Q: The target is the small peptidoglycan-associated lipoprotein from Halobacillus, and the binder is a 90-residue minibinder.

Target sequence: MKKTYFWYVLVLLFILTGCTSGQQSLPLPERDGDFHFQAFVEEVPKEGEADPEYERMYDLVAKMQANEAIDLTQVDVQVKKEAPIQAHGEEIVRFPTYLVLDREGIVLKTTKLDEIEEFIDHAGTKD

Starting design: LSKYLKFKSAEEVVEKFKNGIVPPVNGSHPDVPVKEMEQVTPDIYVLPFIDDEGDLIKLVFRREGDYLRLKEIRIEYPDGSLRTVLVPKQ

Predicted complex (target, then binder):
Amino acid sequence: MKKTYFWYVLVLLFILTGCTSGQQSLPLPERDGDFHFQAFVEEVPKEGEADPEYERMYDLVAKMQANEAIDLTQVDVQVKKEAPIQAHGEEIVRFPTYLVLDREGIVLKTTKLDEIEEFIDHAGTKD
Amino acid sequence: LSKYLKFKSAEEVVEKFKNGIVPPVNGSHPDVPVKEMEQVTPDIYVLPFIDDEGDLIKLVFRREGDYLRLKEIRIEYPDGSLRTVLVPKQ
């Protein structure tokens, strides 16, 4: 029992440390081919509350992770109450804003999840 | 490692959490959140606890057939800000 809980807590702390180590913005990936996804939103739904756009964002993150052409290594959603936000040399003035990041910077900045889906669908077709 | 993200029931999560470890806040042992996994909808369960930094952590699970899957980790900071880490499906 305690060993199982300890393992469980270690896994959770590892996940939290990777995403919650006090950073205001998600760093760029360190390796070519790696991607990070970052969302800035005004609010998130309460746990279990229906919110179609939040659920779509979650489903698209899962789709990115399943795509072999996208090595998604970090995902972060921040609730911010004030604009503008400075991130990766960009000024974020509209919410929601979604960023896809690679080692070189912002690959996609958009307020529309449709554009995230197009990125996923066309990843790997330009090889 | 996939076993740590899937549980057969809410009772299993509470049982494993109850017997082991609530992470201490600066060495203290607040026992308040361990025994109360909240079912907020028929398919969403939430387990709150306080981490070492004093932040409120909420583990959000979705019931998928016979298992609860961890789908996100919410962090509520003392200043009222919120961050969430999404745990995609395996």

How does this design sit on the target?

A: Every structure and outcome here comes from computational prediction, with nothing measured in an assay. The binder's fifth strand pairs with a target strand, Leu82 and Thr84 making backbone hydrogen bonds to target Val79 and Val77. Binder Arg83 forms a salt bridge with target Asp76, Leu86 rests against target Tyr58, Val75 and Val77, and Pro88 lies on a target helix.

From the binder's fourth strand, Glu72 hydrogen-bonds to target Tyr54, while Arg74 reaches Pro45 and Glu47 in a target loop. The first three strands also meet that loop.

Q: What happens with binder Lys18 to Ile and Asn19 to Glu?

A: Both are loop residues with no steady target contact. Predicted binding is about the same as for the starting design, which remains the reference, meaning the best design so far. The new side chains find no partner either, and as the pose shifts, binder Thr84 stops packing against target Val77.

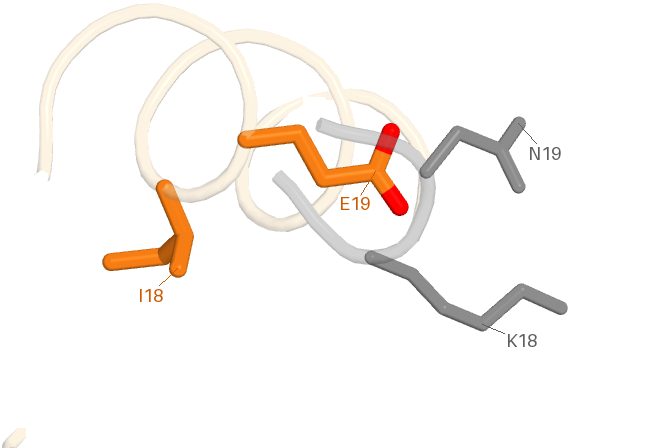
Binder Lys18 to Ile and Asn19 to Glu, old side chains gray and new ones orange, with no target residue (otherwise blue) near enough to draw. In every panel, a dashed line is a polar contact in that particular model; a bond that most other predictions lack is treated as absent in the text.

Q: And Val46 to Leu with Phe61 to Leu?

A: Binder Val46, in the second strand, touches target Glu47, while Phe61, in the third, has no lasting contact. The pair is predicted to be neutral. Leu46 still meets Glu47, so a slightly longer aliphatic side chain seems to fit, although binder Thr84 again loses its packing.

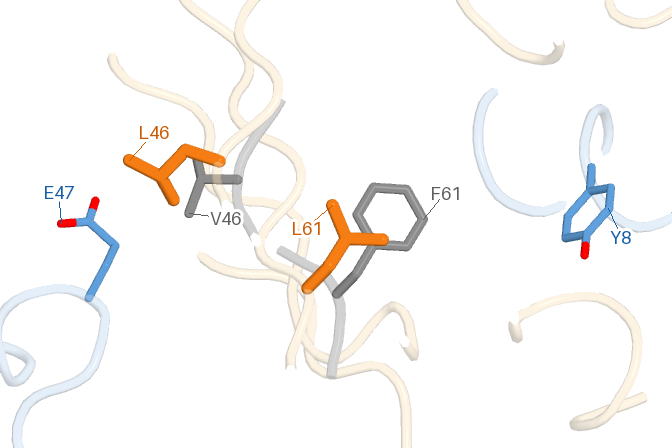
Binder Val46 to Leu and Phe61 to Leu, with target Tyr8 and Glu47.

Q: What does Lys18 to Tyr do?

A: It replaces the binder's unengaged loop lysine with an aromatic residue, and predicted affinity holds level. The pose moves, but the ring settles on no part of the target.

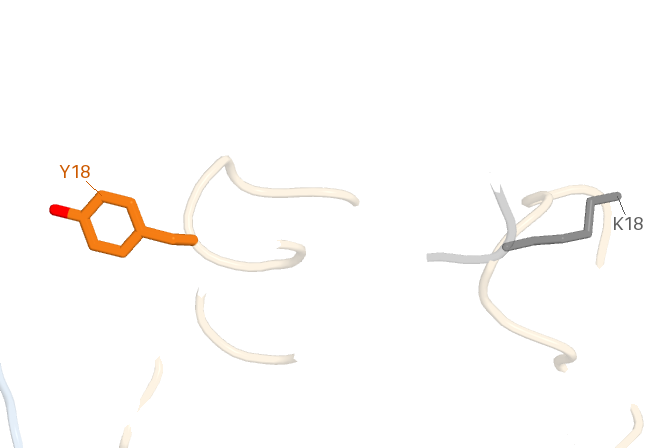
Binder Lys18 to Tyr, with no target residue close enough to show.

Q: What about Lys71 to Ile?

A: Binder Lys71, in the fourth strand, forms a salt bridge with target Glu55 and leans on Tyr58. Predicted binding is essentially unchanged. Ile71 gives up the salt bridge but stays against Tyr58 and hydrogen-bonds to it through the backbone, while binder Arg69 loses its bond to that tyrosine. The shifted pose adds packing with target Leu12, Leu13 and Ile15, so gains may offset losses.

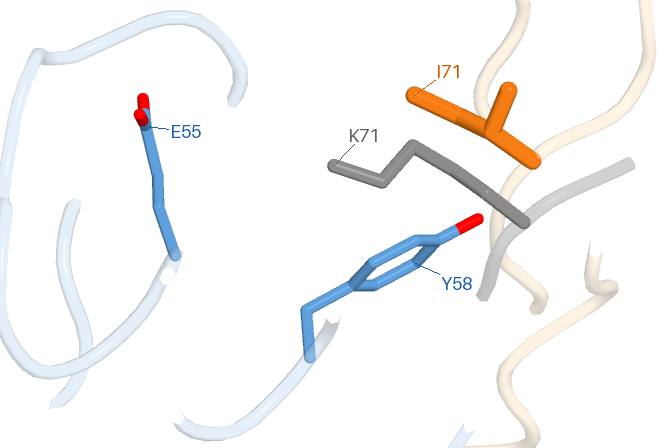
Binder Lys71 to Ile, beside target Glu55 and Tyr58.

Q: How does the mutant with Lys18 to Trp and Ile73 to Phe fare?

A: Neither the loop lysine nor Ile73, in the binder's fourth strand, has a regular target partner. The mutant is a comparable predicted binder. Trp18 stays free, and Phe73 reaches Ile15 in the target's hydrophobic N-terminal stretch, a contact that apparently adds little.

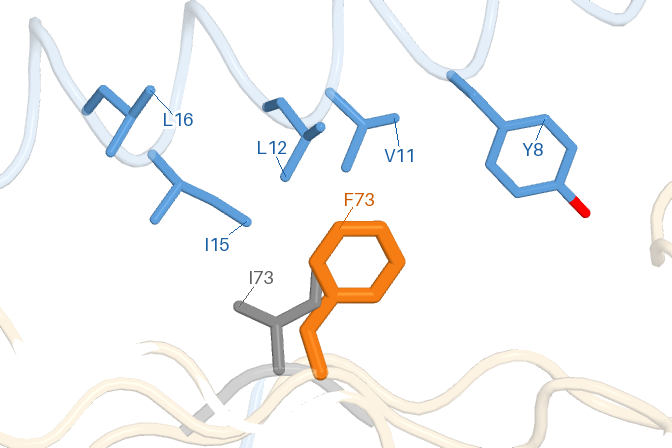
Binder Ile73 to Phe, with target Ile15 and nearby Val11, Leu12 and Leu16.

Q: And Lys18 to Gly?

A: This removes a binder side chain that has no hold on the target, and it is predicted to be neutral. Glycine makes no steady contact either, and any added loop flexibility seems tolerated.

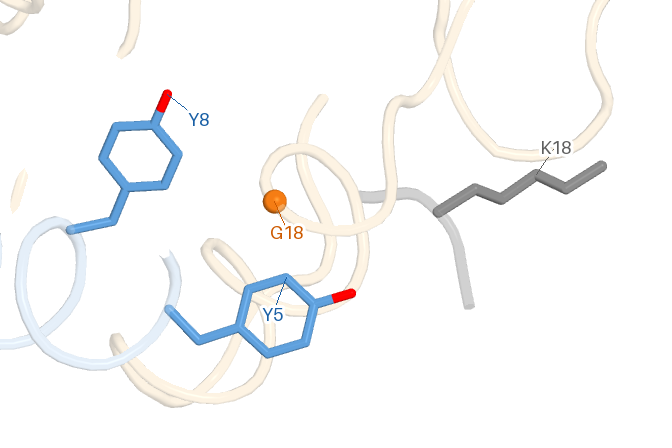
Binder Lys18 to Gly, with target Tyr5 and Tyr8.

Q: What comes of Phe17 to Glu?

A: Phe17 sits in the binder's first helix, without a stable target contact. Predicted affinity stays about where it was. Glu17 is also outside the interface, which may be why trading a ring for a charge matters so little.

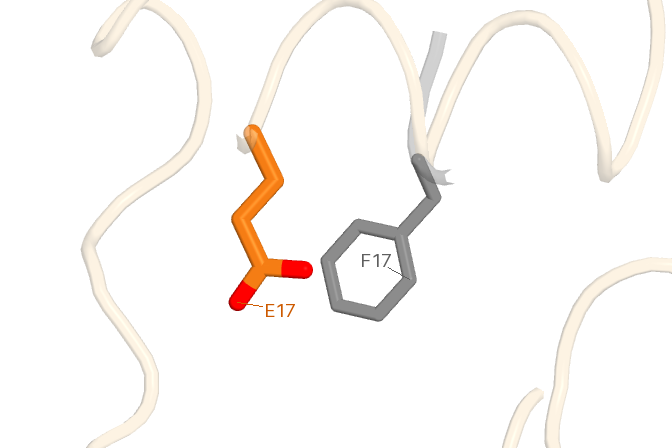
Binder Phe17 to Glu, with no target residue within drawing range.

Q: What about Phe17 to Trp together with Lys18 to Ile?

A: Neither binder residue engages the target in the reference, and predicted binding is much the same after the edits. The new hydrophobic side chains find no steady partner, and the shifted pose separates binder Leu82 from target Val44.

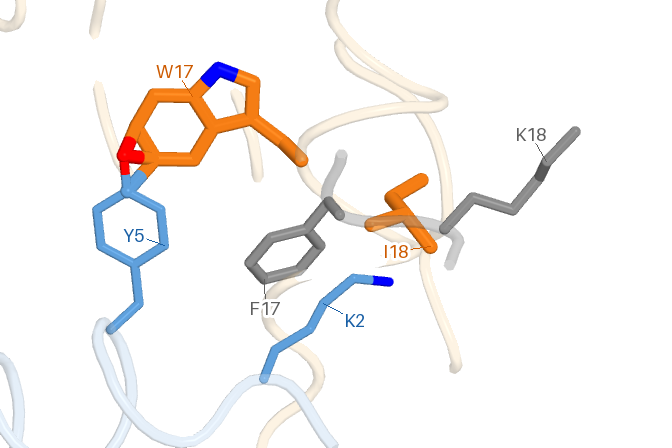
Binder Phe17 to Trp and Lys18 to Ile, with target Lys2 and Tyr5.

Q: And Ile21 to Leu with Val85 to Ile?

A: Binder Ile21 is a loop residue off the interface, and Val85, in the fifth strand, only grazes target Val75. These conservative edits are predicted to be neutral. Leu21 stays unengaged and Ile85 merely brushes target Val75 and Asp76, probably burying little more surface. Binder Thr84 loses its packing against target Val77.

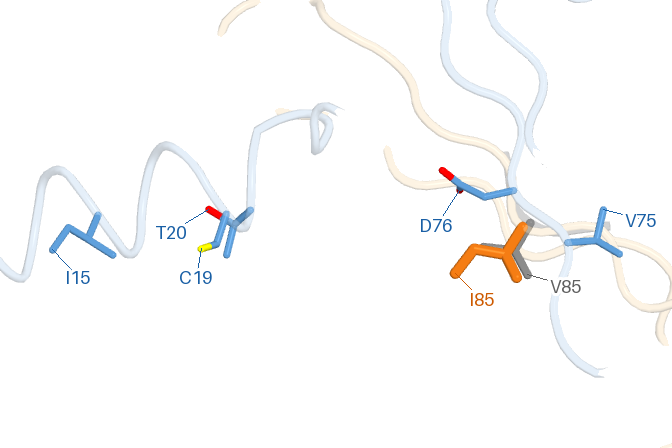
Binder Val85 to Ile, with target residues including Val75 and Asp76.

Q: How do Tyr4 to Phe and Thr41 to Ile compare?

A: Binder Tyr4 lies in a loop with no steady partner, while Thr41, in the first strand, touches target Gly48. Predicted affinity hardly moves. Phe4 remains free and Ile41 meets the same glycine, which offers a larger hydrophobic group little to grip. The packing of binder Thr84 drops out here too.

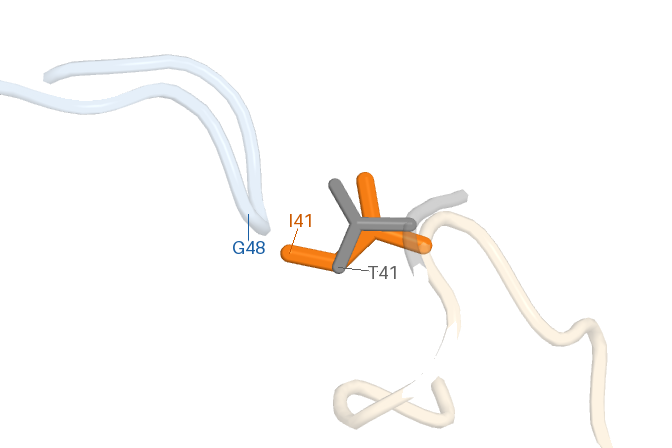
Binder Thr41 to Ile, next to target Gly48.

Q: What does Lys18 to Val give?

A: The lysine has no target contact to lose, and the mutant is neither a better nor a poorer predicted binder. Val18 does reach target Tyr8, while binder Arg83 and Pro88 pick up target Phe14 and Trp7. Contacts with that N-terminal stretch again seem to count for little. The starting design is still the reference.

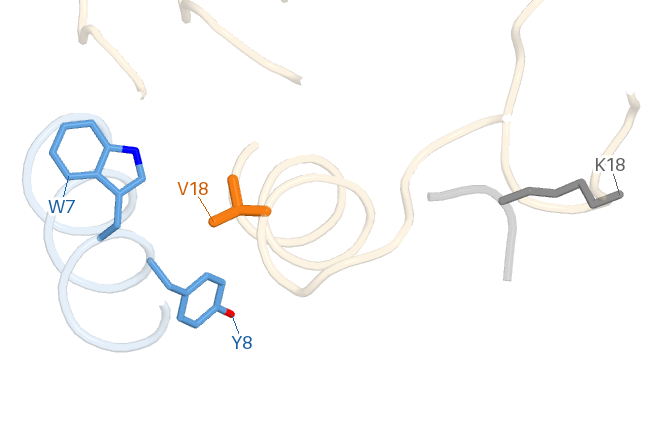
Binder Lys18 to Val, with target Trp7 and Tyr8.

Q: And Leu82 to Lys?

A: Binder Leu82, in the fifth strand, lies against target Val44 and Val79 and shares a backbone hydrogen bond with Val79. Predicted binding is far stronger, and this mutant becomes the reference.

Lys82 keeps both interactions with Val79, as its long hydrocarbon stem allows, but leaves Val44. In the shifted pose, binder Thr84 loses its packing, and binder Glu76 no longer sits close to the like charge of target Glu47. Relief of that repulsion, along with added positive charge facing an acidic target, may explain the gain, though the lysine forms no salt bridge.

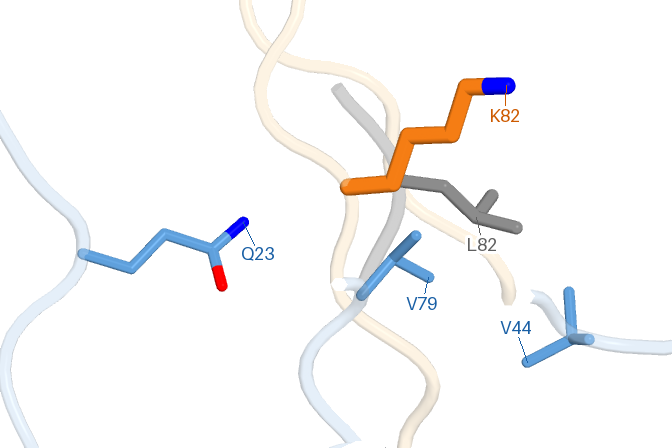
Binder Leu82 to Lys, with target Gln23, Val44 and Val79.

Q: With Lys82 carried forward, what does Lys89 to Pro do?

A: Binder Lys89, in the C-terminal loop, makes only glancing contact with target Tyr58 and Ala62. The edit is predicted to be neutral and is not kept. Pro89 sits more closely against both, and binder Ser81 gains a hydrogen bond to the backbone of target Gly22. The contacts do not explain why no benefit follows.

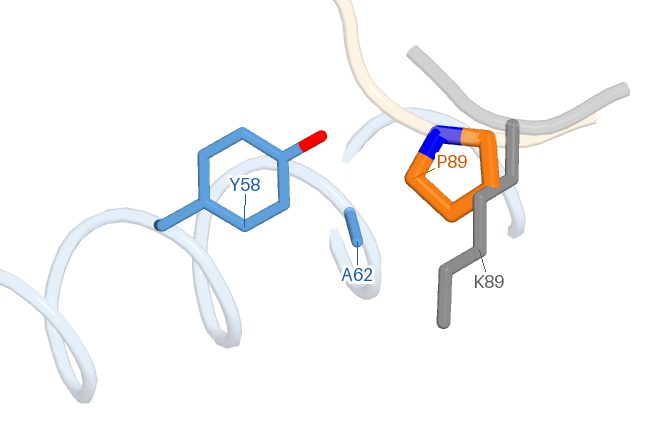
Binder Lys89 to Pro, with target Tyr58 and Ala62.

Q: What about Val40 to Glu?

A: Val40, in the binder's first strand, rests against target Glu47. Predicted affinity falls. Glu40 has no steady contact, and the binder adopts a different pose, plausibly because the original one would put two negative charges side by side.

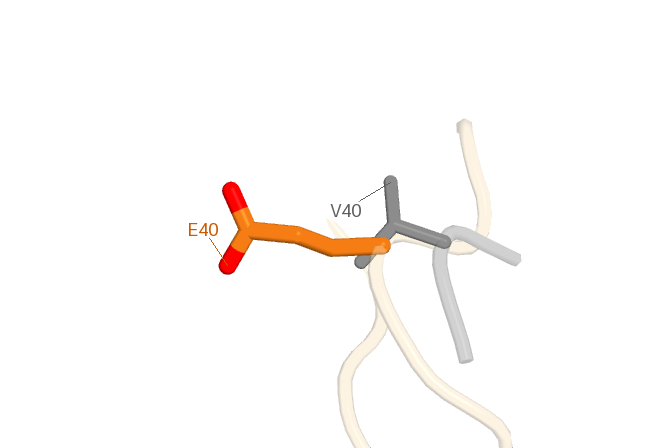
Binder Val40 to Glu, with no target residue near enough to appear.

Q: And Arg74 to Met?

A: Binder Arg74, in the fourth strand, hydrogen-bonds to the backbone of target Pro45 and lies along Glu47, forming a salt bridge with it. The mutant is a far poorer predicted binder. Met74 still touches Glu47 but makes neither polar interaction, and a new backbone bond from binder Lys71 to target Tyr58 does not compensate. The arginine's charged, hydrogen-donating tip seems to be what matters.

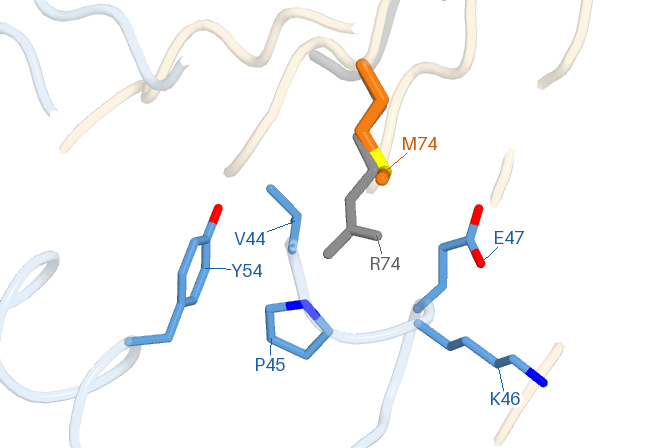
Binder Arg74 to Met, with target Val44 through Glu47 and Tyr54.

Q: How does Arg74 to Tyr fare?

A: It replaces the same links to target Pro45 and Glu47, and is predicted to be strongly deleterious. No reliable pose emerges, so the new contacts are unknown. Tyrosine, like methionine, lacks the positive guanidinium group, which could account for both results.

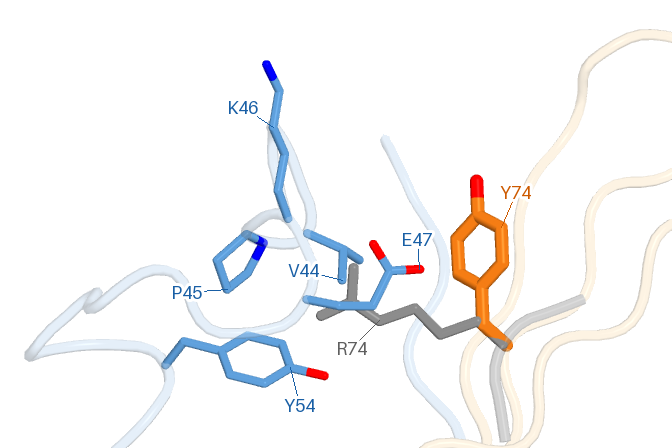
Binder Arg74 to Tyr, with target residues including Pro45, Glu47 and Tyr54.

Q: What happens with Val87 to His?

A: Binder Val87, in the loop after the fifth strand, hydrogen-bonds through its backbone to target Tyr58. Predicted binding is far weaker. Yet His87 keeps that bond, binder Lys71 gains one to Tyr58, and binder Arg74 adds packing with target Val44, so the contacts leave the loss unexplained. Perhaps the compact, branched valine helps shape the loop.

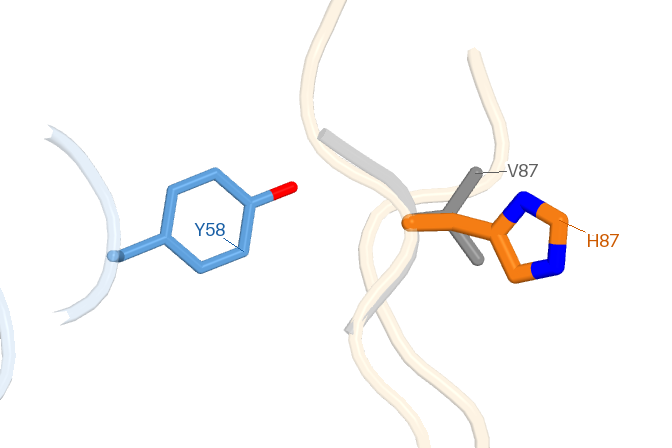
Binder Val87 to His, beside target Tyr58.

Q: And Val60 to Asn with Thr84 to Val?

A: In the reference, Val60 in the binder's third strand touches target Glu47, and Thr84 in the fifth shares a backbone hydrogen bond with target Val77. Predicted affinity rises, and both edits join Lys82 in a new reference.

Asn60 stays against Glu47 and adds a hydrogen bond, its amide suiting the carboxylate. Val84 preserves the strand pairing and makes hydrophobic contact with target Val44. Binder Lys71 gains a backbone bond to target Tyr58, while binder Thr41 and Ile44 leave target Gly48 and binder Lys58 loses its salt bridge to Glu47. Either edit, or both, could be responsible for the gain.

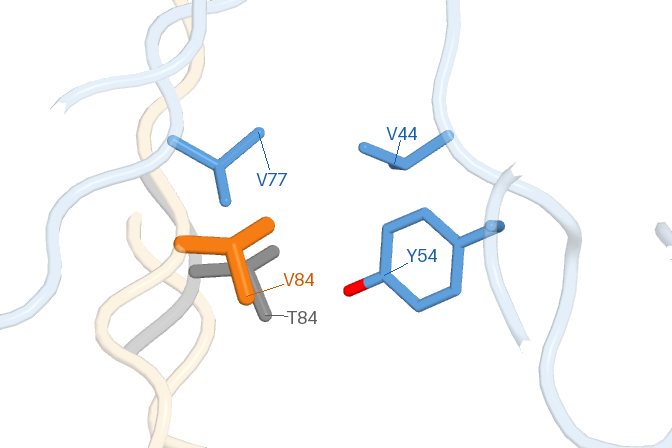
Binder Thr84 to Val, with target Val44, Tyr54 and Val77.

Q: What does Glu72 to Ile do?

A: Binder Glu72, in the fourth strand, hydrogen-bonds to target Tyr54. Predicted affinity falls sharply, so the reference stands. The mutant cannot be placed on the target with confidence. An isoleucine side chain cannot accept a hydrogen bond from the tyrosine hydroxyl, which is a plausible cause.

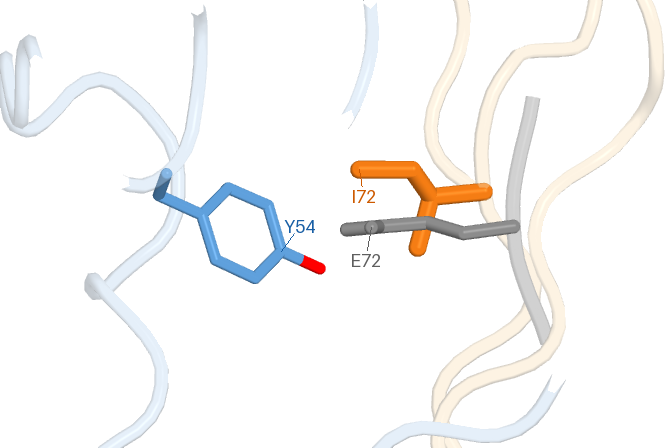
Binder Glu72 to Ile, with target Tyr54.

Q: Which design is best overall?

A: The one carrying Val60 to Asn, Leu82 to Lys and Thr84 to Val. Its predicted binding is far stronger than the starting design's, and its interface is modelled with confidence.

Final design: LSKYLKFKSAEEVVEKFKNGIVPPVNGSHPDVPVKEMEQVTPDIYVLPFIDDEGDLIKLNFRREGDYLRLKEIRIEYPDGSKRVVLVPKQ

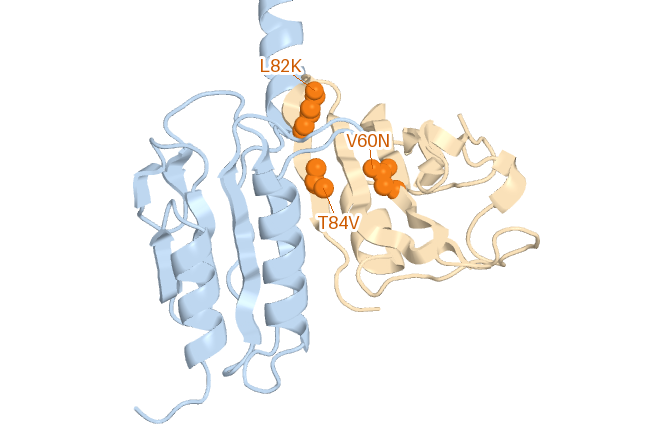
The whole final complex, target pale blue and binder pale orange, with side chains that differ from the start as orange spheres.

Q: What does this target want from a binder?

A: The predictions favor a binder strand paired with target Val75, Val77 and Val79. Along it, they prefer lysine to leucine at binder position 82, the one gain traced to a single edit. The best design also has Arg83 opposite target Asp76, and nonpolar Val84, Leu86 and Pro88 against the target's valines and helix, though none of these is tested alone.

Around the target's Pro45 to Glu47 loop and Tyr54, they favor matched polar groups: arginine at binder position 74, a hydrogen-bond acceptor such as glutamate at 72, and asparagine at 60 when accompanied by Val84. Valine is preferred to glutamate at binder position 40 and to histidine at 87.

They argue against placing negative charge beside target Glu47 or giving up the polar tips of binder Glu72 and Arg74. Varying binder positions 17 and 18, or adding contacts with the target's hydrophobic N-terminal stretch, brings no clear predicted benefit.